# Designing a minibinder against a SirB1 N-terminal domain-containing protein

The target is a SirB1 N-terminal domain-containing protein from Bacteroidota.

Target sequence: MAKPQTDKEIVALLQLVDDPDQEVYETVAQKLLSYGLSIVPHLEALWEVCDNPFAQSRLENLIHQSFYQQLQTELIHWAKASHPSAFEAALIIAKFRFPEMDKEAILHQFELMRRNVWLELNNFLSPLEQINIINGILFNFFRLKGHELTDPNPNLFFVNHTVESKQGNAFTIGILYLALCEMLDVPIYAIDLPNQFILAYFDHVYAFDDMEEHNAIQHVQFFIDPTNGMVYNRNDIMMYLKKNGKYDLYPELNMLDSRAVITLLLENLATTYDNIGEPEKAVEIESLIPLIQQPEK

Starting binder, 73 residues: RRRFRSSRSRENAAEFLALLLQIVANAGDDGGRDDQVDALAAAVKMWAFLHKNGGNDEAVRAFKRAVLELIRR

Here is the predicted structure of the unmutated complex.
């Protein structure tokens, strides 16, 4: 009963969704979108009974924009956290493609991954033995399969799809890997390697405030390809950089914080959408990047 | 069956505009949120009728402006 006037207003505005005057439609659309997600059931109900393809297209766009605006709001809130989690941001971003994602089901599967790793870890394991356990759980037991970043499938960038389908890329599998290691105090962090998203095992656990330290790369024991768990040493990375004409870059490599990781995910996802001929989605994804920026450390 | 021929709808548009402008003025002056929503609902129905059934350019433009103002509130 507290909502009858809101529903009355929404019902009235919906009569103008198919108005041929573009200014009328745009004014109505702005007003409808101001209600947030509460308008989505009304838009869906009208879509189901509508037999006008022009109106159906406008309704579909309004539904999309309603979820997209909510996603923007959630990312802005996430970016204000003192220690924002890359996994939390990945779940928010997944709503771009999967707005009705069952978040609790995804978190349950992640907890199963964490628990299986936790049961096998102990304080007497070497760094490589720890990684063999994590890799065995992720890639053999849970059967995650990594794809190249050049793979045209944008679904590989959405962490819920990766958890459910077992198919991911360096970002989605890498973010799962990072989240597990953070919870289990395994000192794995992402590295700013050009054209690649790669993980590294460090000598010790860093606090979030310490992740901007210079010379952190000196404390790396080895690197990990998050798509398959392959381990690489310092020389392997230096050869990669030499092959790409960037040999002098190795001492300047550093850890990526969660905002940097998510920025790279969004950039690569936008590139993927643009490459498959979906430039409007690429623009929407790119427009999220400024929302997660922090003006100061 | 004689309703809503094009010329009759044009004659009705001026009457609807005068009524709507009165409703809009009343809702904008001292109405609560409930009165503003009622005025919006009426305005939307009149616009849908006028646009579907035609009206003169001057009345339609004035009515459109009034409806857009209500929506933006």
């Amino acid at each position: 009963m507290a909502k009858p006037q809101t529903d009355k207003e929404i019902v009235a505005l919906l009569q103008l969704v198919d108005d041929p005057d573009q200014e009328v439609y745009e004014t109505v659309a702005q007003k409808l979108l101001s209600y947030g997600l509460s308008i989505v059931p009304h838009l869906e109900a009208l879509w189901e009974v509508c037999d006008n393809p022009f109106a159906q297209s406008r309704l579909e766009n309004l539904i999309h924009q309603s979820f997209y605006q909510q996603l923007q709001t959630e990312l802005i809130h996430w970016a204000k956290a003192s220690h924002p989690s890359a996994f939390e941001a990945a779940l928010i971003i997944a709503k771009f493609r999967f707005p009705e994602m069952d978040k609790e089901a995804i978190l349950h599967q992640f907890e199963l991954m964490r628990r299986n790793v936790w049961l096998e870890l102990n304080n007497f394991l070497s760094p490589l033995e720890q990684i063999n356990i994590i890799n065995g759980i992720l890639f053999n037991f849970f059967r995650l399969k990594g794809h190249e970043l050049t793979d045209p499938n944008p679904n590989l960038f959405f962490v819920n799809h990766t958890v459910e389908s077992k198919q991911g890329n360096a970002f989605t599998i890498g973010i799962l890997y990072l989240a597990l290691c953070e919870m289990l105090d395994v000192p794995i962090y992402a590295i700013d390697l050009p054209n690649q998203f790669i993980l590294a095992y460090f000598d010790h656990v860093y606090a979030f405030d310490d992740m901007e330290e210079h010379n952190a790369i000196q404390h790396v024991q080895f690197f990990i390809d998050p798509t398959n768990g392959m381990v690489y040493n310092r020389n392997d990375i230096m050869m990669y950089l030499k092959k790409n004409g960037k040999y002098d870059l190795y001492p300047e490599l550093n850890m990526l914080d969660s905002r940097a990781v998510i920025t790279l995910l969004l950039e690569n996802l936008a590139t993927t959408y643009d490459n498959i001929g979906e430039p409007e989605k690429a623009v929407e994804i790119e427009s999220l990047i400024p929302l997660i920026q922090q003006p100061e450390k | 069956r004689r309703r809503f021929r094009s010329s009759r709808s044009r004659e009705n548009a001026a009457e609807f505009l005068a009524l709507l402008l009165q409703i809009v003025a009343n809702a904008g002056d001292d109405g609560g949120r409930d009165d503003q929503v009622d005025a919006l609902a009426a305005a939307v129905k009149m616009w849908a009728f006028l646009h579907k059934n035609g009206g003169n350019d001057e009345a339609v433009r004035a009515f459109k402006r009034a409806v857009l103002e209500l929506i933006r509130r």

The site lies near the target's N-terminus, on two helical stretches and the loop joining them. Target L13, L16, V24 and V28 provide a nonpolar patch, bordered by K8, E9 and K31 and by the acidic D19, D21 and E23. The binder meets it with its second and third helices.

All structures and binding effects here are model predictions, not experimental findings. Each step makes replacements in the working design, the best binder so far.

1. What do L40A and A41V do to the binder's second helix? They are predicted to be severely damaging, leaving no reliable pose. L40 packs against target E9 and L13, while A41 only grazes target A12. Shortening one may open a cavity and enlarging the other may crowd the interface, but their effects cannot be separated. The starting binder stays.

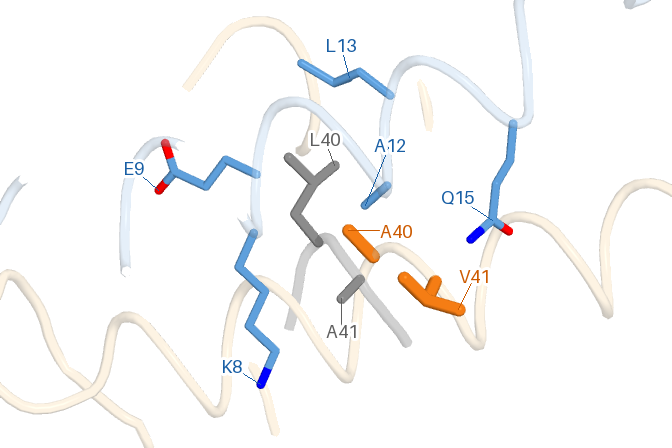
Binder L40A and A41V near target K8, E9, A12, L13 and Q15, with old side chains gray, new ones orange and target residues blue. Each close-up shows one of several predicted models, with close polar atoms joined by dashes; the description keeps to bonds found in a majority of the models.

2. How do D34E and W47Y fare? The variant ranks higher and becomes the working design. E34 rests against target Q5, as the aspartate did. Y47 keeps tryptophan's packing on target L16 and V24 and its hydrogen bond to D19, and now packs against D19 too. A ring tipped with a hydroxyl plausibly suits this border between nonpolar and acidic surface, though either replacement could supply the gain.

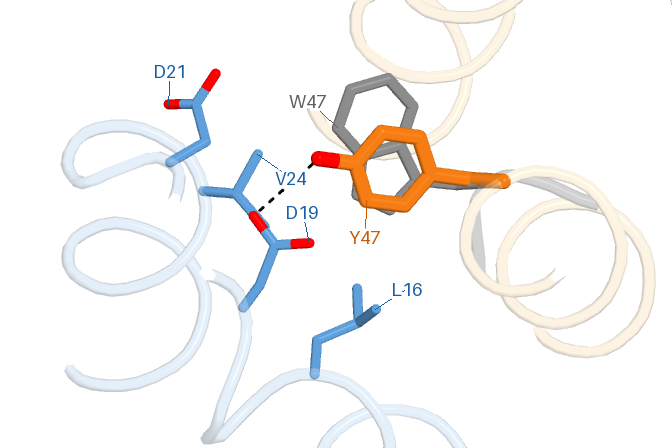
Binder W47Y with target L16, D19, D21 and V24.

3. What happens when E34L and D38S remove acidic side chains? The design ranks far lower, and both are dropped. L34 hardly reaches target Q5, and neutral S38 gives up aspartate's salt bridge to target K8. Farther along, binder Y47 loses target D19 and binder V44 loses target Q15, suggesting that the whole helix sits differently.

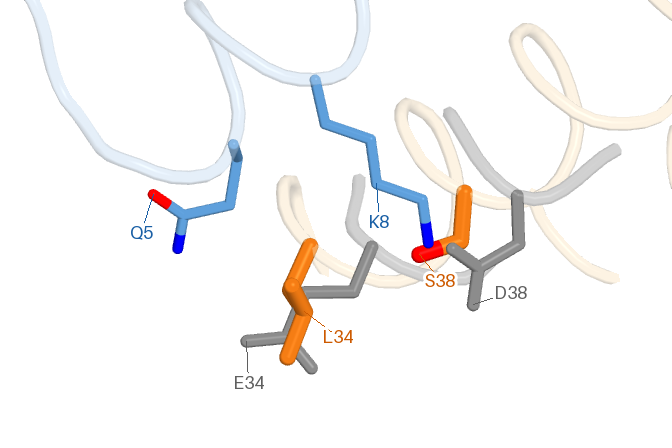
Binder E34L and D38S beside target Q5 and K8.

4. Where do E34R, A48I and I71D lead? They are expected to reduce affinity sharply, and with no dependable pose, none is kept. In the working design, E34 meets target Q5, A48 brushes target L16, and I71 packs on target L13, T27 and K31. Burying aspartate's charge beside a leucine is a likely cost, although this combination cannot establish that.

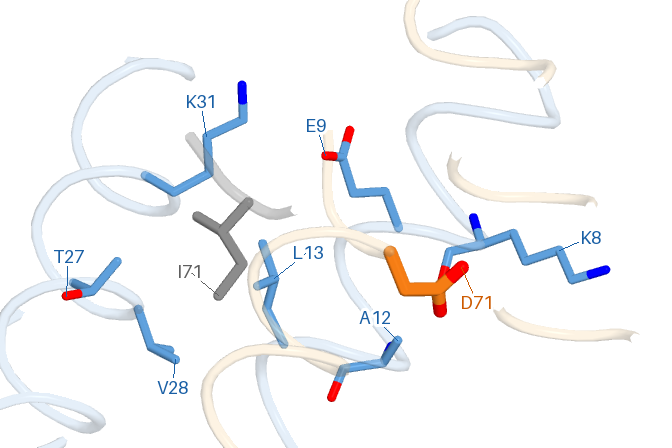
Binder I71D, overlaid on the working design's pose, near target L13, T27, V28 and K31.

5. What is the effect of V44N with H51I? This pair ranks far lower, yields no trustworthy pose and is discarded. V44 packs on target Q15 and L16, where a polar amide may be poorly accommodated. H51 lies against target P20 and hydrogen-bonds to D19, a bond isoleucine's side chain cannot make. Either mismatch could be responsible.

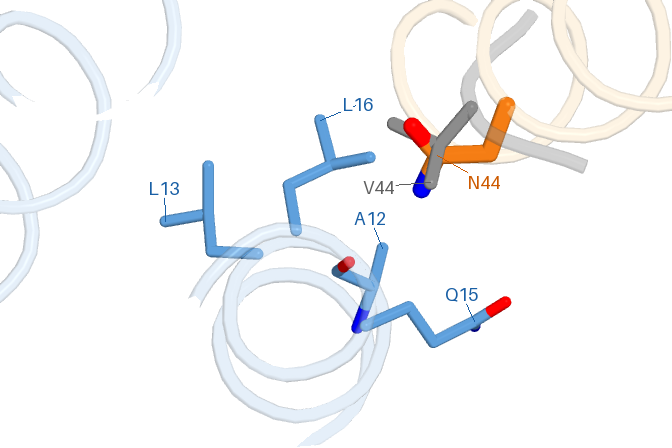
Binder V44N, overlaid on the working design's pose, near target A12, L13, Q15 and L16.

6. How does the third helix respond to L68V and I71V? The pair is predicted to be damaging, so the working design stands. L68 packs on target E23, V24 and T27, whereas valine only skims E23 and T27. V71 retains isoleucine's partners, but binder R72 loses its hydrogen bond to target T27. The shorter side chains probably fill the interface less completely.

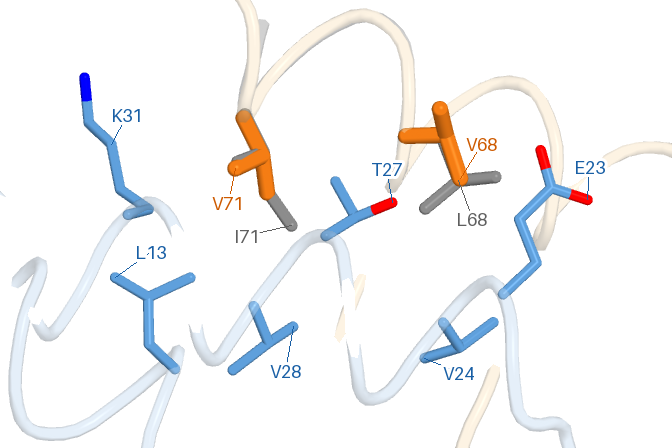
Binder L68V and I71V facing target L13, E23, V24, T27, V28 and K31.

7. What about methionines, through I71M and R72M? The result ranks much lower and is set aside. M71 still touches target L13 and T27 but trades K31 for V28. M72 forfeits arginine's salt bridge to target E23 and hydrogen bond to T27, and binder L68 slips off target V24. Altered packing and lost polar contacts may both contribute.

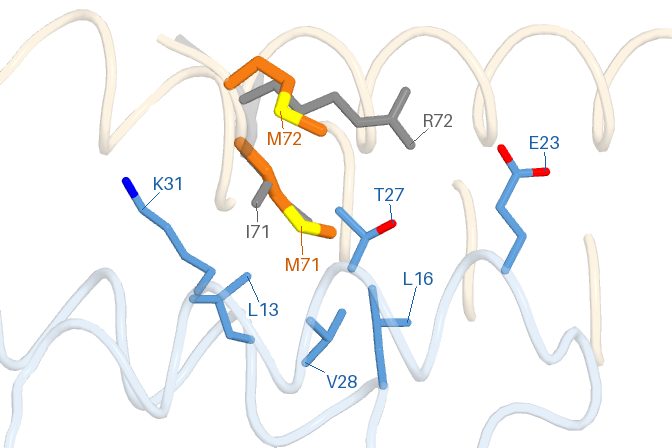
Binder I71M and R72M with target L13, L16, E23, T27, V28 and K31.

8. And isoleucines, through A48I and L68I? Together they are predicted to be advantageous, and both enter the working design. Where alanine barely reached target L16, I48 packs on Q15 and L16. I68 holds target E23 and T27 but releases V24, and binder R72 loses its salt bridge and hydrogen bond. The added packing at 48 may outweigh these losses. A48I also appeared in step 4, so that result probably reflects the replacements accompanying it.

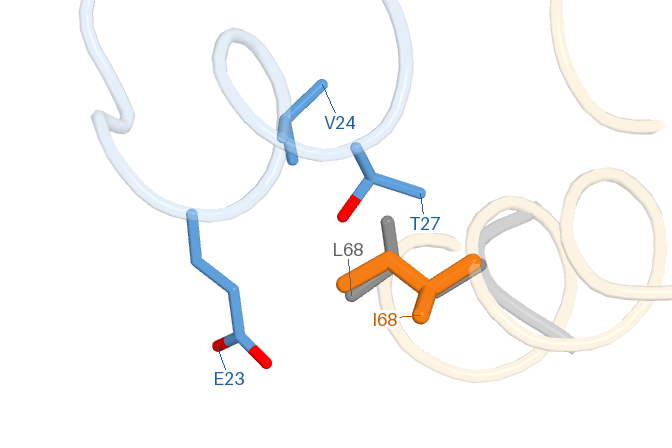
Binder L68I beside target E23, V24 and T27.

9. What follows from R33K and K64A? A large drop in affinity is expected, no convincing pose emerges, and neither is retained. R33 hydrogen-bonds to target T6 and pairs with E9, and lysine keeps the charge but offers less reach. K64 forms salt bridges with target D21 and E23 while packing against V24. Alanine can do none of this, making it a plausible but unproven cause.

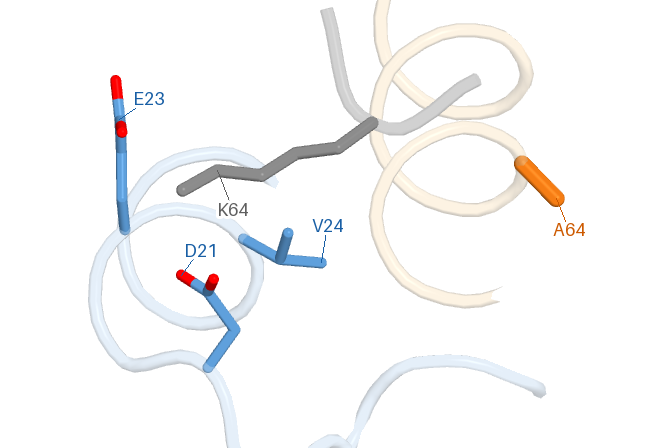
Binder K64A, overlaid on the working design's pose, near target D21, E23 and V24.

10. How do V37Y, D38E and I71A compare? They rank far lower, without a credible pose, and are left behind. V37 fits against target Q5, K8 and E9, where tyrosine may be too bulky. E38 lengthens the acid that pairs with target K8, and A71 removes most of the side chain lying on target L13, T27 and K31. No single cause is isolated.

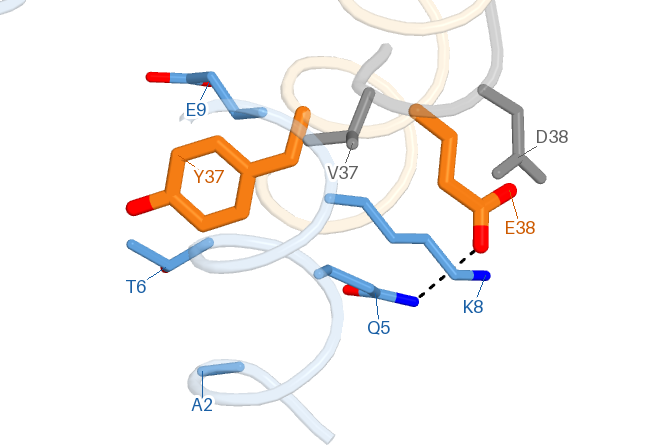
Binder V37Y and D38E with target A2, Q5, T6, K8 and E9.

11. What do N26R and A41E bring? They are predicted to be tolerated, ranking about level, and are not carried forward. Binder position 26, in the first helix, makes no lasting target contact with either side chain. A41 only grazes target K8 and A12, while E41 packs on K8 and forms a salt bridge with it. Since binder D38 already pairs with that lysine, another acid may add little.

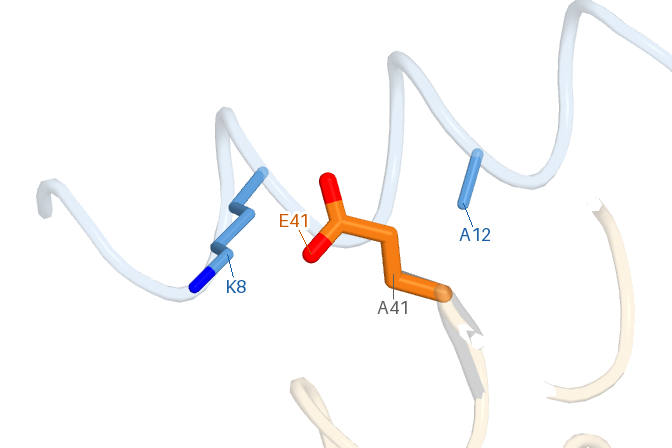
Binder A41E near target K8 and A12.

12. What comes of V37A, Y47W and K64E? The combination is predicted to be heavily damaging, has no reliable pose and is not adopted. Alanine reduces the bulk against target Q5, K8 and E9. Tryptophan, replacing the tyrosine on target L16, D19 and V24, was accommodated in the starting binder. The stronger suspect is K64E, which turns the partner of target D21 and E23 into a like charge that should repel them.

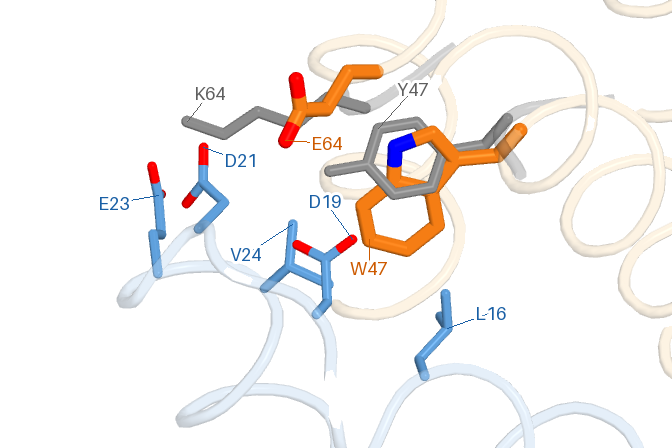
Binder Y47W and K64E, overlaid on the working design's pose, with target L16, D19, D21, E23 and V24.

13. What do D29R, H51R and V60Q change? They are expected to enhance affinity and join the working design. H51 by now only packs on target P20; R51 preserves that contact and adds a salt bridge to D19. Binder R72 also regains its hydrogen bond to target T27. Binder positions 29 and 60 have no steady target contact before or after, so R51 is the likeliest contributor, though indirect effects remain possible.

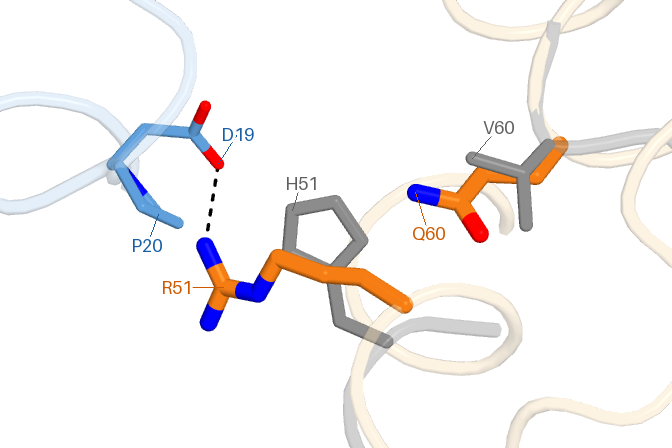
Binder H51R and V60Q, with target D19 and P20.

14. How do E34Q and I71F turn out? They rank far lower, leaving the working design unchanged. Q34 keeps the packing on target Q5 and adds a hydrogen bond. F71 holds target L13 and T27 and reaches L16 and V28, but leaves K31, while binder R72 loses target T27. The ring may fit awkwardly, or the lost charge at 34 may matter; the contacts alone do not explain so large a fall.

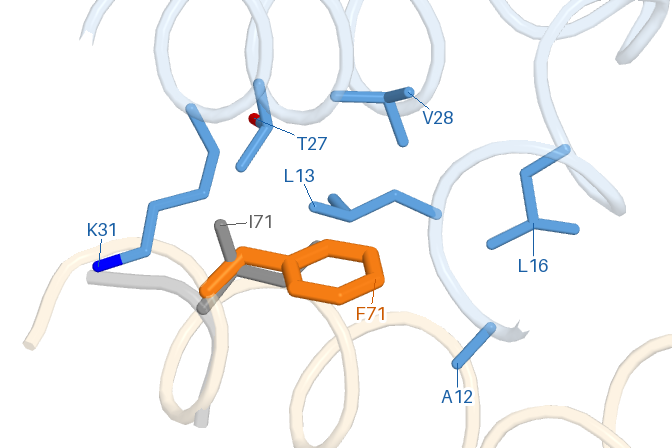
Binder I71F among target A12, L13, L16, T27, V28 and K31.

The best design overall comes from step 13 and carries D29R, D34E, W47Y, A48I, H51R, V60Q and L68I. It ranks far higher than the start, with a confidently predicted interface.

Final sequence: RRRFRSSRSRENAAEFLALLLQIVANAGRDGGREDQVDALAAAVKMYIFLRKNGGNDEAQRAFKRAVIELIRR

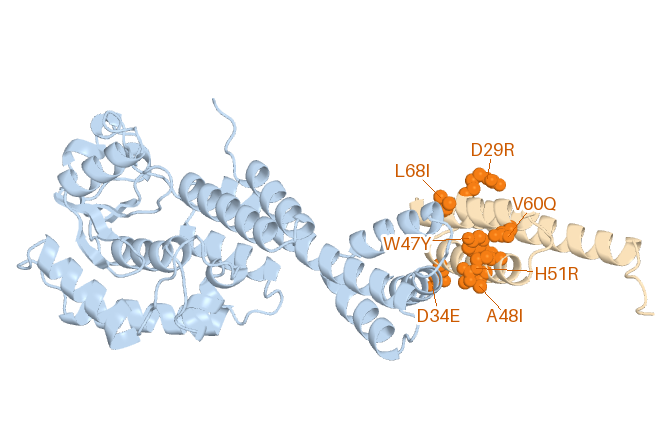
The final complex, with the target pale blue, the binder pale orange and side chains that differ from the start as orange spheres.

For this target, the predictions favor a nonpolar center with complementary charges around it. The center uses binder V44 and I48 on target Q15 and L16, I68 on target E23 and T27, and I71 on target L13, T27 and K31. Binder Y47 links the nonpolar patch to target D19.

Around it, they favor positive binder side chains facing the target's acids: R33 at E9, R51 at D19, K64 at D21 and E23, and R65 at E23. At the site's N-terminal end, binder D38 supplies an acid for target K8, with compact V37 beside it and E34 against target Q5.

Lower-ranking variants suggest avoiding polar residues at binder position 44, smaller ones at 40, loss of charge at 38 or 64, and departures from isoleucine at 71. Every replacement was tested alongside others, so these preferences remain inferences.